User: The target is the MGS-like domain-containing protein from Corynebacterium: MAPRAVTKAVKEFQHAAKFDSGLERAFRMVVAAYPRQEHRIGSGTTAVTLYKLGLIDATKALTDLGWQVDRHLNS

The starting antibody Fv, numbered sequentially along each chain, is: VH: QVQLQHSGGGLEQPGGSLRISCAASGFTVSSYSMSWVRQAPGKGLQWVSTIYKWGDSTHYADSVRGRFTVSRDTSKNMVYLQMNSLRVEDTALYYCVKFNHDDSFWGQGTLVTVSS VL: DIQMTQSPATLSVSPGETVTLSCRASQSISSYLAWYRHKAGQAPMILVSGASNRASGAPARFSGSGYGTEFTLTITSLQSEDFAVYYCLQERSYHRTFGQGTKVEVK

Predicted starting complex, target first:
């Protein structure tokens, strides 16, 4: 994954988090549970947002981009 | 310079409890995910637990889930592993590890022995 | 959890030989794979990160390759300090998993 794609995804995630107070917590729950899918983020607006951002797939599993976003935020 | 110093190892009986500790210098423990890795005699390396950077998430290998608790004390720059309901198979050299993207820092390990 | 399987379990070789160690993941881990050398009495030493990036301080004789589920570590011209146990580690999750190890021993 190119560094610019990761940086752009981080900015989009941070921007979306301003308008969805649960987004950051939901993302952290997905990251923390992977490779298991025993997180409880539901199927509502927060999950749809993470999916549209490319951070989870249709099964709500953490994507490679999502992992790279988390690693960037932890760097 | 990153350093990880262990303390708190020793001998316990099955069913007993023990807390091991890792003192960090050269970085702030709350800014990074921190892990415990162990090696039983004659066995390979086994990941045990991780405390996530944000402090609201901890993770455990199945063999220790429900018995071990990882935690940290940011004021002392310490990471802890509380080990309850100890079993003989928990006997191992326990390492505190800081995993980075392209390297890792390991303590020298502390020995935990569980025997009747 | 993502299971990591190493082969061979043991490799008997002479100094100066070139060897290749294998590691397989139970599901794709992309390039999030590290290799470690573990000598008795010492902490494990990282050799390769990101499947193919030689770690700072690792000798040039170590190289890694692979993507997805299949990974290799190649050691050219084995030195005396290379007779040790080697582990692969997946880093695609915080539930990190080591392979069971490959012991490289003198013939």
């Amino acid at each position: 994954m190119a560094p610019r794609a990761v940086t752009k995804a981080v900015k989009e995630f941070q921007h979306a988090a301003k308008f969805d107070s649960g987004l950051e917590r939901a993302f952290r729950m997905v990251v923390a549970a992977y490779p298991r899918q025993e997180h409880r983020i539901g199927s509502g607006t927060t999950a749809v947002t993470l999916y549209k951002l490319g951070l989870i797939d249709a099964t709500k599993a953490l994507t490679d981009l999502g992992w790279q976003v988390d690693r960037h935020l932890n760097s | 310079q990153v350093q990880l110093q262990h303390s708190g190892g020793g001998l316990e009986q099955p069913g007993g409890s023990l807390r091991i500790s890792c003192a960090a210098s050269g970085f702030t423990v709350s800014s990074y995910s921190m892990s415990w890795v162990r090696q039983a005699p004659g066995k390979g390396l086994q990941w045990v637990s991780t405390i996530y950077k944000w402090g609201d998430s901890t993770h455990y290998a199945d063999s220790v889930r429900g018995r071990f608790t990882v935690s940290r004390d940011t004021s002392k720059n310490m990471v802890y592993l509380q080990m309850n309901s100890l079993r003989v198979e928990d006997t191992a050299l326990y390492y505190c590890v800081k995993f980075n993207h392209d390297d890792s820092f390991w303590g020298q390990g502390t020995l935990v022995t569980v025997s009747s | 959890d993502i299971q990591m399987t190493q082969s061979p379990a043991t490799l008997s070789v002479s100094p100066g030989e070139t060897v290749t160690l294998s590691c397989r993941a139970s599901q794709s881990i992309s390039s999030y794979l590290a290799w470690y050398r573990h000598k008795a009495g010492q902490a494990p030493m990282i050799l390769v990160s990101g499947a193919s990036n030689r770690a700072s301080g690792a000798p040039a004789r170590f190289s890694g390759s692979g993507y997805g589920t299949e990974f290799t570590l190649t050691i050219t011209s084995l030195q005396s300090e290379d007779f040790a146990v080697y582990y692969c580690l997946q880093e695609r999750s915080y539930h990190r998993t080591f392979g069971q190890g490959t012991k490289v021993e003198v013939k």

Advisor: All structures and binding effects here are predictions rather than measurements, and they may be mistaken.

User: Where does the heavy-chain W54->Y variant land relative to the starting design?

Advisor: Below it in predicted binding, so the start remains the reference. Tryptophan in CDR-H2 rests against target R28, whereas tyrosine only grazes target E24 and R28, suggesting that the smaller ring covers this helical surface less well. Hydrogen bonds from heavy-chain H101 to the target R71 backbone and from light-chain Y32 to target Q68 also disappear.

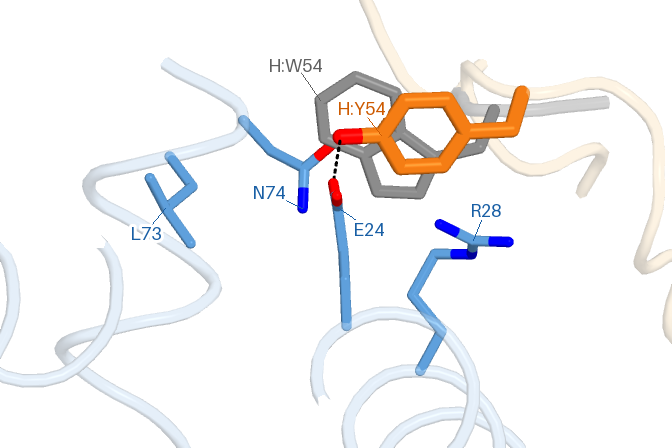
Heavy-chain W54->Y, with the old side chain gray, the new one orange and target E24, R28, L73 and N74 blue. Only one of the repeated predictions is pictured each time, with dashes for its possible hydrogen bonds; a bond that most other predictions lack is treated as absent in the text.

User: Suppose light-chain R92->K is present. Does the antibody become a poorer binder?

Advisor: Yes, a far poorer one in the prediction. This CDR-L3 arginine lies against target Y34 and W67, hydrogen-bonds to the backbone of L62 and T63, and forms a salt bridge with D64. The lysine variant cannot be placed reliably. Charge alone seems insufficient, probably because lysine lacks arginine's flat, branched group of hydrogen-bond donors.

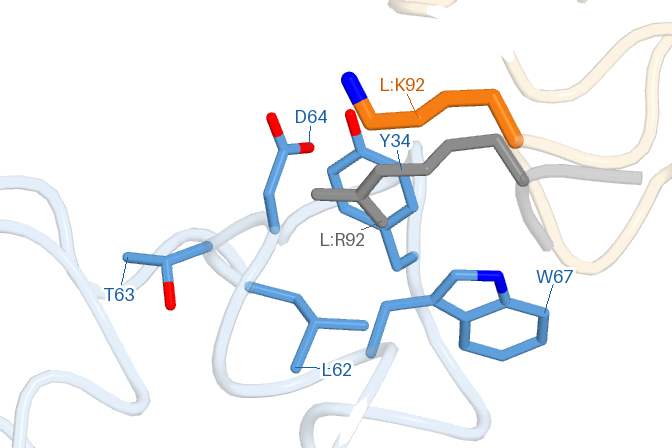
Light-chain R92->K, overlaid on the reference pose beside target Y34, L62, T63, D64 and W67.

User: I only have budget for changes that improve binding. Does light-chain R92->G qualify?

Advisor: It doesn't; predicted binding falls sharply, and no dependable bound structure emerges. Glycine has no side chain to meet target D64, Y34 or W67, and it may also loosen the loop.

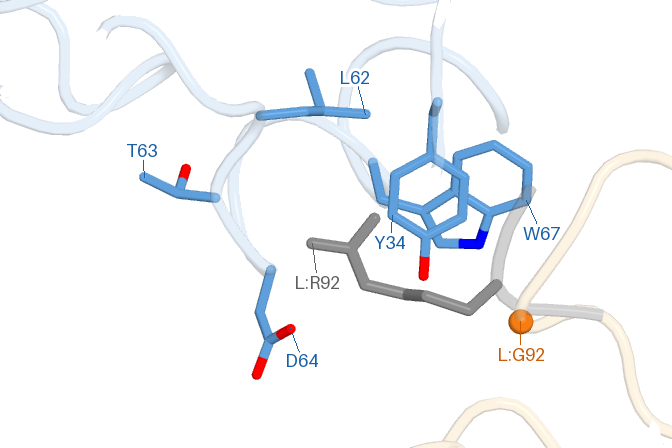
Light-chain R92->G near target Y34, L62, T63, D64 and W67.

User: Does binding get worse or better with light-chain Y94->R?

Advisor: Better, according to the prediction, and this variant becomes the reference. Tyrosine in CDR-L3 contacts target V31, W67 and D70, hydrogen-bonding to the last. Arginine still lies against V31 and W67 but forms a salt bridge with D70, and that charge pairing plausibly explains the gain. The backbone of heavy-chain K53 also picks up a hydrogen bond to target N74.

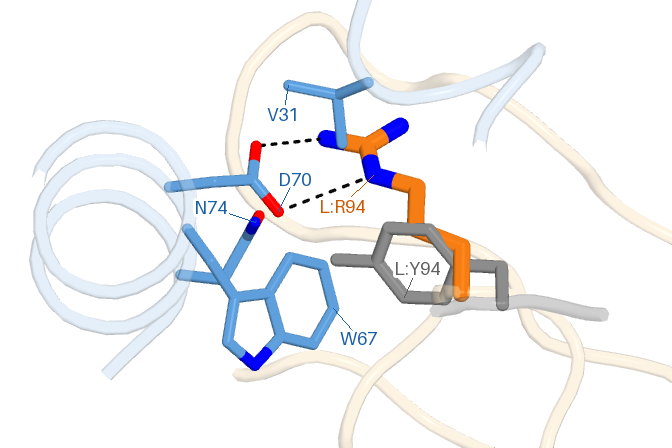
Light-chain Y94->R with target V31, W67, D70 and N74.

User: What is the expected outcome of light-chain E91->Y?

Advisor: Greatly diminished binding is expected. In the reference, this CDR-L3 residue hydrogen-bonds to target W67 and R71 through its backbone. Tyrosine has the same backbone atoms, yet the variant has no trustworthy placement, so the contacts leave the loss unexplained. The bulky ring might distort the loop.

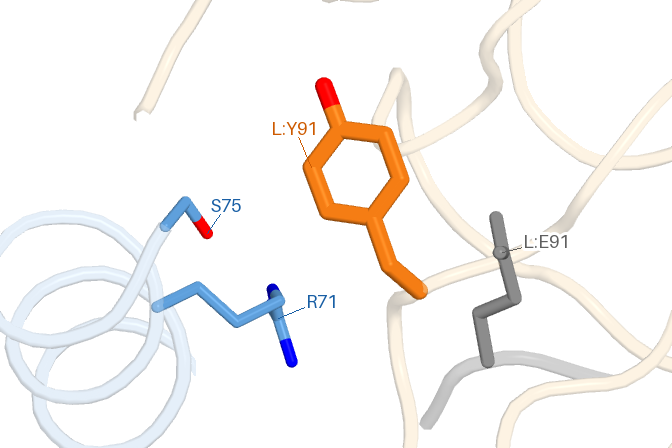
Light-chain E91->Y near target R71 and S75.

User: Does the heavy-chain S33->L variant bind more tightly or more loosely than the reference?

Advisor: Much more loosely, as modelled. The small CDR-H1 serine only brushes target N74, and with leucine the binding arrangement becomes uncertain. So little contact is at stake that crowding by the larger side chain seems the likelier cause.

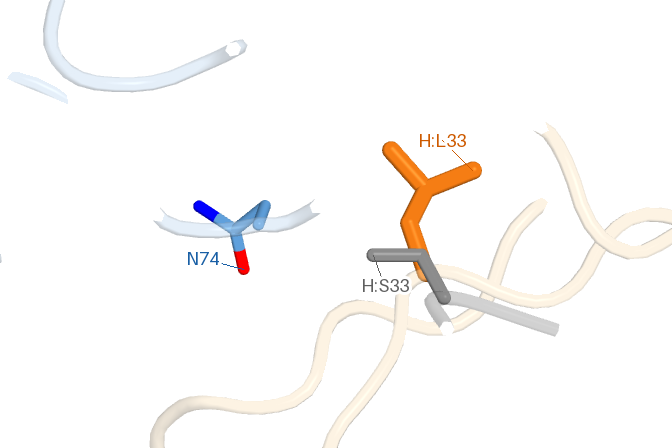
Heavy-chain S33->L beside target N74.

User: Where does heavy-chain K53->R land relative to the reference?

Advisor: Far below it in predicted binding. This CDR-H2 lysine sits against target N74, hydrogen-bonds to it through its own backbone, and also bonds to the backbone of target S75. Arginine preserves the charge but yields no convincing complex. Its broader tip may fit poorly at the end of the target helix.

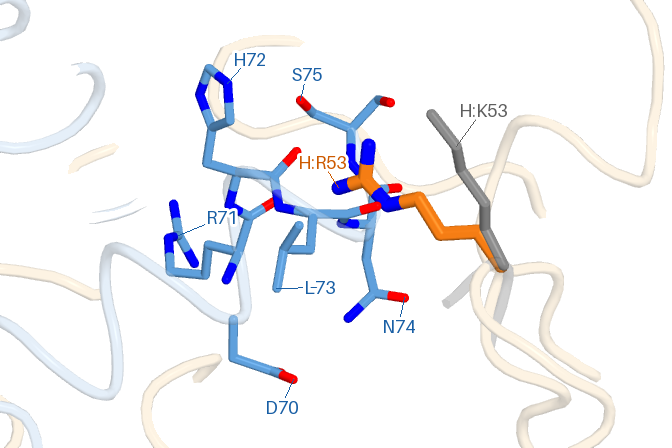
Heavy-chain K53->R, overlaid on the reference pose beside target D70 through S75.

User: Suppose the next step is heavy-chain H59->L. Is the antibody a poorer binder?

Advisor: No, it is predicted to be a better one, and it becomes the reference. The local contact does not explain why, since histidine in CDR-H2 rests on target A32 and leucine merely skims it. Elsewhere, light-chain H95 gains a hydrogen bond to the target A32 backbone, which may help, although heavy-chain R65 now sits near the similarly charged target R36.

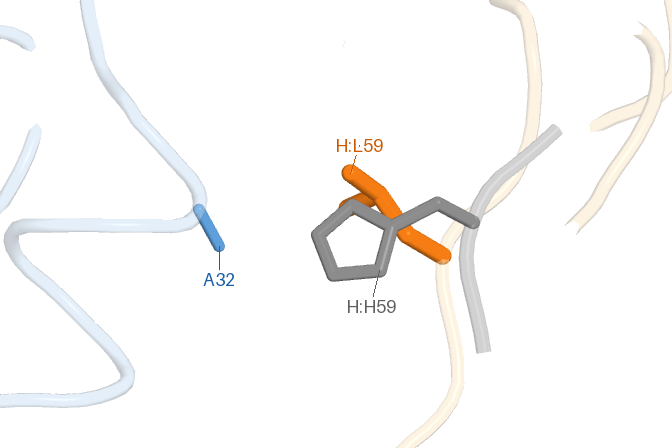
Heavy-chain H59->L beside target A32.

User: Does light-chain H95->W qualify for my budget?

Advisor: It doesn't; computed binding is flat, so the reference keeps histidine. Tryptophan in CDR-L3 retains the hydrogen bond to the target A32 backbone, adds one to the Y34 backbone and leans against R36. Meanwhile, light-chain Q27 loses its contact with target P35, which may offset those additions.

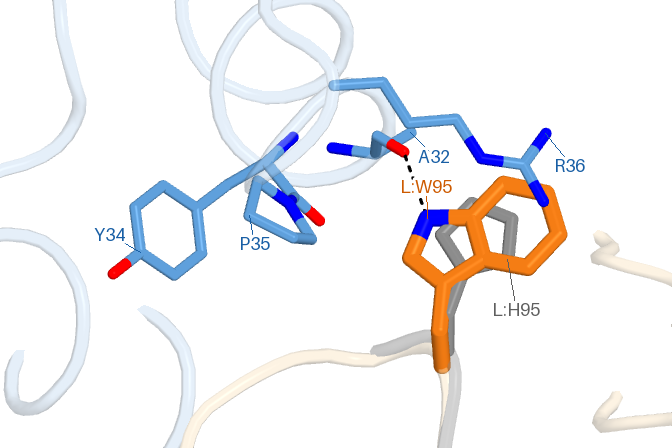
Light-chain H95->W with target A32, Y34, P35 and R36.

User: Does binding get worse or better with light-chain H95->R?

Advisor: Better in the prediction, making this the new reference. Arginine keeps histidine's bond to the target A32 backbone and lies against target R36 despite their shared positive charge. Tryptophan also reaches R36 without a gain, so the benefit may come from accompanying shifts: heavy-chain L59 settles onto target A32, and heavy-chain R65 is no longer close to target R36.

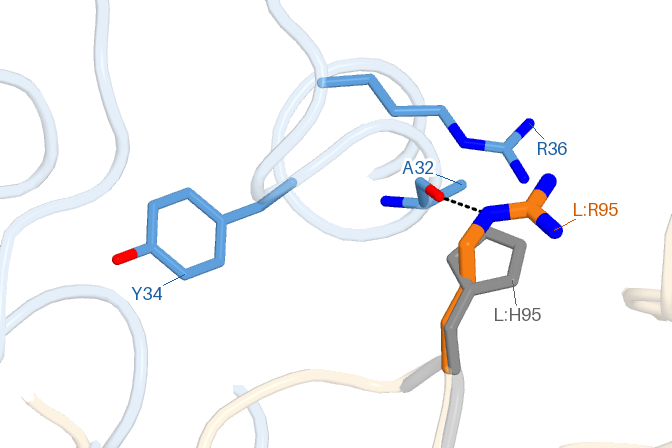
Light-chain H95->R with target A32, Y34 and R36.

User: What is the expected outcome of light-chain Y32->R?

Advisor: A large predicted loss of binding, with no reliable bound structure. In the reference, this CDR-L1 tyrosine hydrogen-bonds to target D64 and fits against W67 and R71. Arginine could in principle pair with D64, but it gives up the aromatic ring and may be repelled by R71.

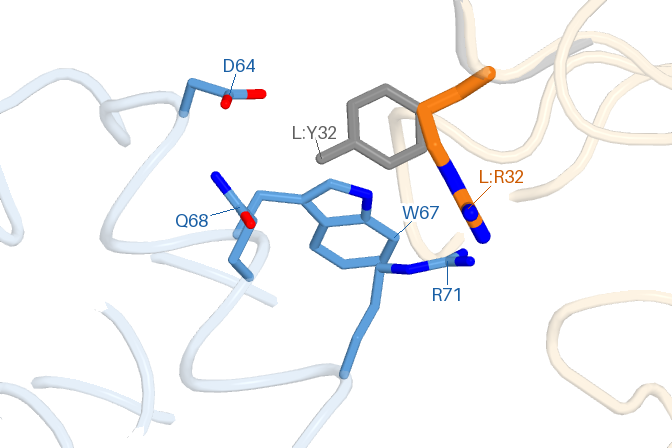
Light-chain Y32->R, overlaid on the reference pose beside target D64, W67, Q68 and R71.

User: Does heavy-chain Y52->F make binding tighter or looser?

Advisor: Neither; it is modelled to bind about as well, and the reference stays. Both rings at this CDR-H2 position rest against target N74, suggesting that the tyrosine hydroxyl contributes little.

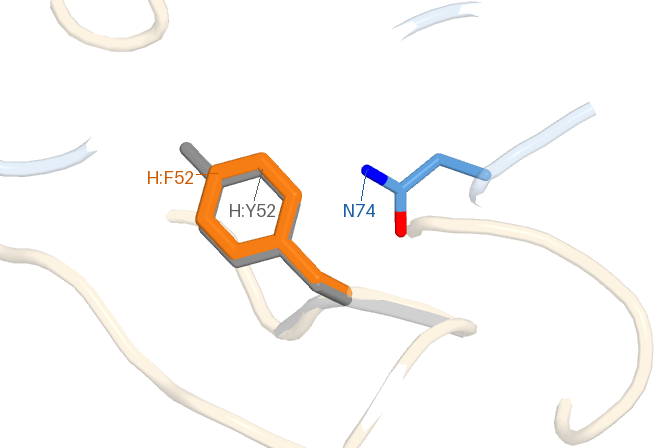
Heavy-chain Y52->F beside target N74.

User: Where does heavy-chain S57->G land relative to the reference?

Advisor: Below it, by prediction. Serine in CDR-H2 lightly touches target R28, while glycine makes no lasting contact. Nearby, heavy-chain Y52 and W54 lose contact with target N74 and F13 respectively, and heavy-chain K53 switches its hydrogen bond from the backbone of target S75 to that of L73. A more flexible loop could account for this. Light-chain S30 gains a bond to target D64, but heavy-chain R65 again approaches the positive target R36.

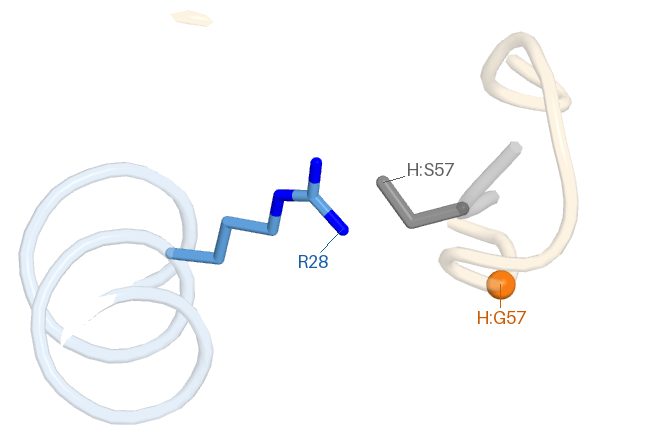
Heavy-chain S57->G beside target R28.

User: Suppose heavy-chain W54->F is present. Is this a poorer binder?

Advisor: Yes, it is predicted to be poorer. In the current reference, tryptophan spreads across target F13, E24, F27, R28 and L73. Phenylalanine reaches only E24 and R28, though its backbone still hydrogen-bonds to target N74. Heavy-chain L59 also loses its contact with target A32, and light-chain R95 its hydrogen bond there. Together with the tyrosine step, this suggests that the patch needs the larger double ring.

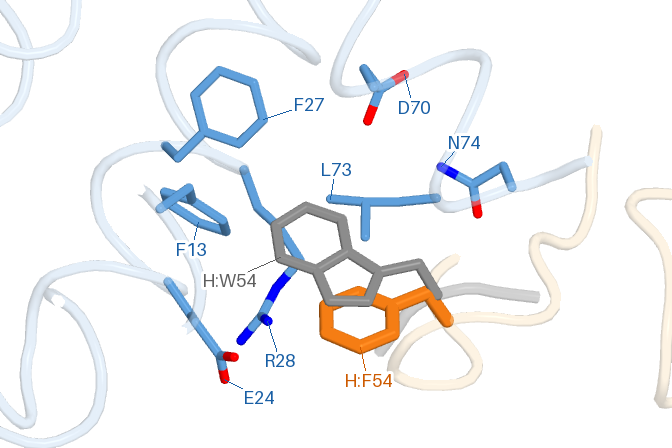
Heavy-chain W54->F with target F13, E24, F27, R28, L73 and N74.

User: Does light-chain R95->T qualify as an improvement worth paying for?

Advisor: It doesn't; predicted binding goes down. Arginine bonds to the target A32 backbone and lies along R36, whereas threonine just grazes target Y34 and P35. The short, branched side chain probably cannot span the same distance.

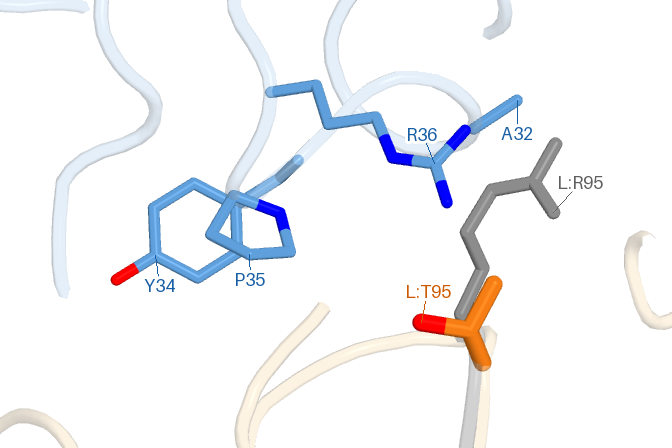
Light-chain R95->T with target A32, Y34, P35 and R36.

User: Does binding get worse or better with light-chain Q27->Y?

Advisor: Neither, as computed, so the change is not kept. Glutamine in CDR-L1 hydrogen-bonds to target Y34, and tyrosine makes no persistent contact with the target. That hydrogen bond therefore appears dispensable.

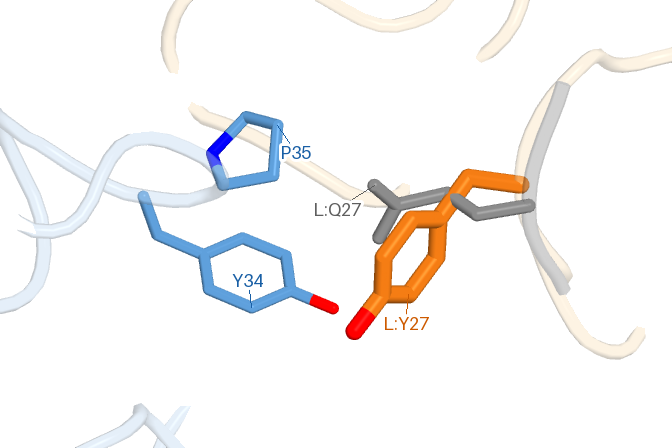
Light-chain Q27->Y near target Y34 and P35.

User: What is the expected outcome of light-chain R92->V?

Advisor: Much weaker binding is expected, and the variant finds no well-defined position on the target. Valine is hydrophobic but probably too short to replace arginine against target Y34 and W67. Its side chain can supply neither the salt bridge to target D64 nor the hydrogen bond to the L62 backbone.

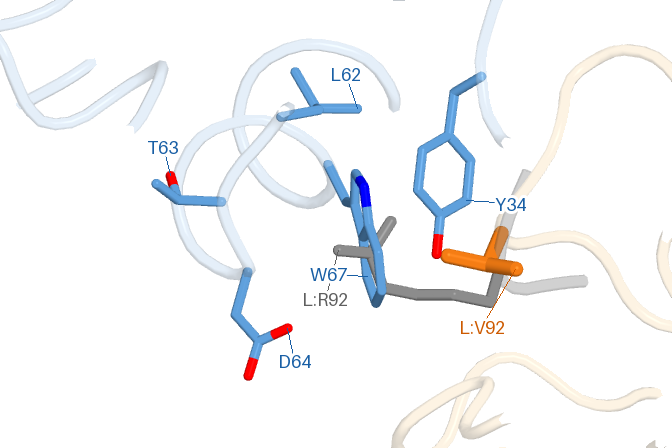
Light-chain R92->V near target Y34, L62, T63, D64 and W67.

User: Does the light-chain R95->Q variant bind more tightly or more loosely than the reference?

Advisor: More loosely, in the prediction. Glutamine is polar and fairly long, yet it holds no stable contact where arginine meets target A32 and R36. Heavy-chain L59 also slips off target A32, and heavy-chain R65 returns near target R36, both of which may add to the loss.

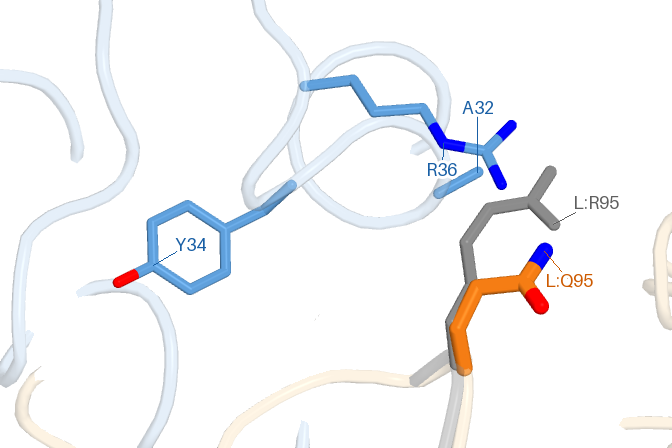
Light-chain R95->Q with target A32, Y34 and R36.

User: Which design is best overall?

Advisor: The one carrying light-chain Y94->R, heavy-chain H59->L and light-chain H95->R. It is predicted to bind far better than the start, with a confidently modelled interface. Its sequence is: VH: QVQLQHSGGGLEQPGGSLRISCAASGFTVSSYSMSWVRQAPGKGLQWVSTIYKWGDSTLYADSVRGRFTVSRDTSKNMVYLQMNSLRVEDTALYYCVKFNHDDSFWGQGTLVTVSS VL: DIQMTQSPATLSVSPGETVTLSCRASQSISSYLAWYRHKAGQAPMILVSGASNRASGAPARFSGSGYGTEFTLTITSLQSEDFAVYYCLQERSRRRTFGQGTKVEVK

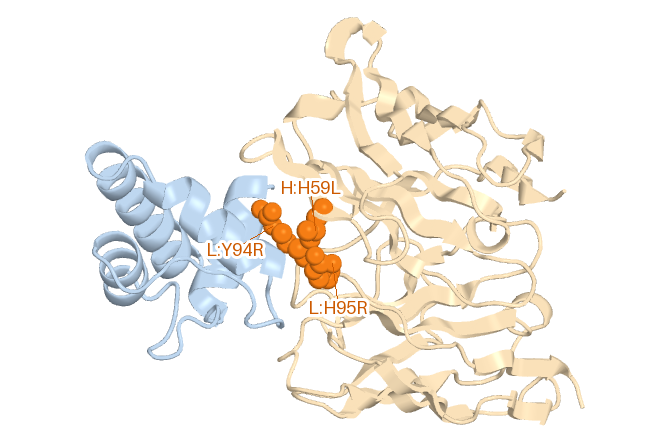
The final complex, with the target pale blue, the antibody pale orange and the side chains that differ from the start as orange spheres.

User: What does this target want from a binder?

Advisor: The predictions favor light-chain arginines at 92 and 94, which pair with target D64 and D70 while both lie against W67, alongside an aromatic light-chain Y32. At light-chain 95 they prefer arginine, reaching target A32 and R36, over histidine, tryptophan, threonine or glutamine. On the heavy chain, they favor the large ring of W54 across the patch around target F27 and R28, lysine at 53 by target N74, and leucine over histidine at 59. Heavy-chain 52 tolerates phenylalanine and light-chain 27 tolerates tyrosine, without gain.

They argue against smaller rings at heavy-chain 54, glycine at heavy-chain 57, arginine at light-chain 32, and added bulk at heavy-chain 33 or light-chain 91. They also warn against treating lysine and arginine as interchangeable: at light-chain 92 and heavy-chain 53, the side chain appears to need a particular shape, and keeping the charge is not enough.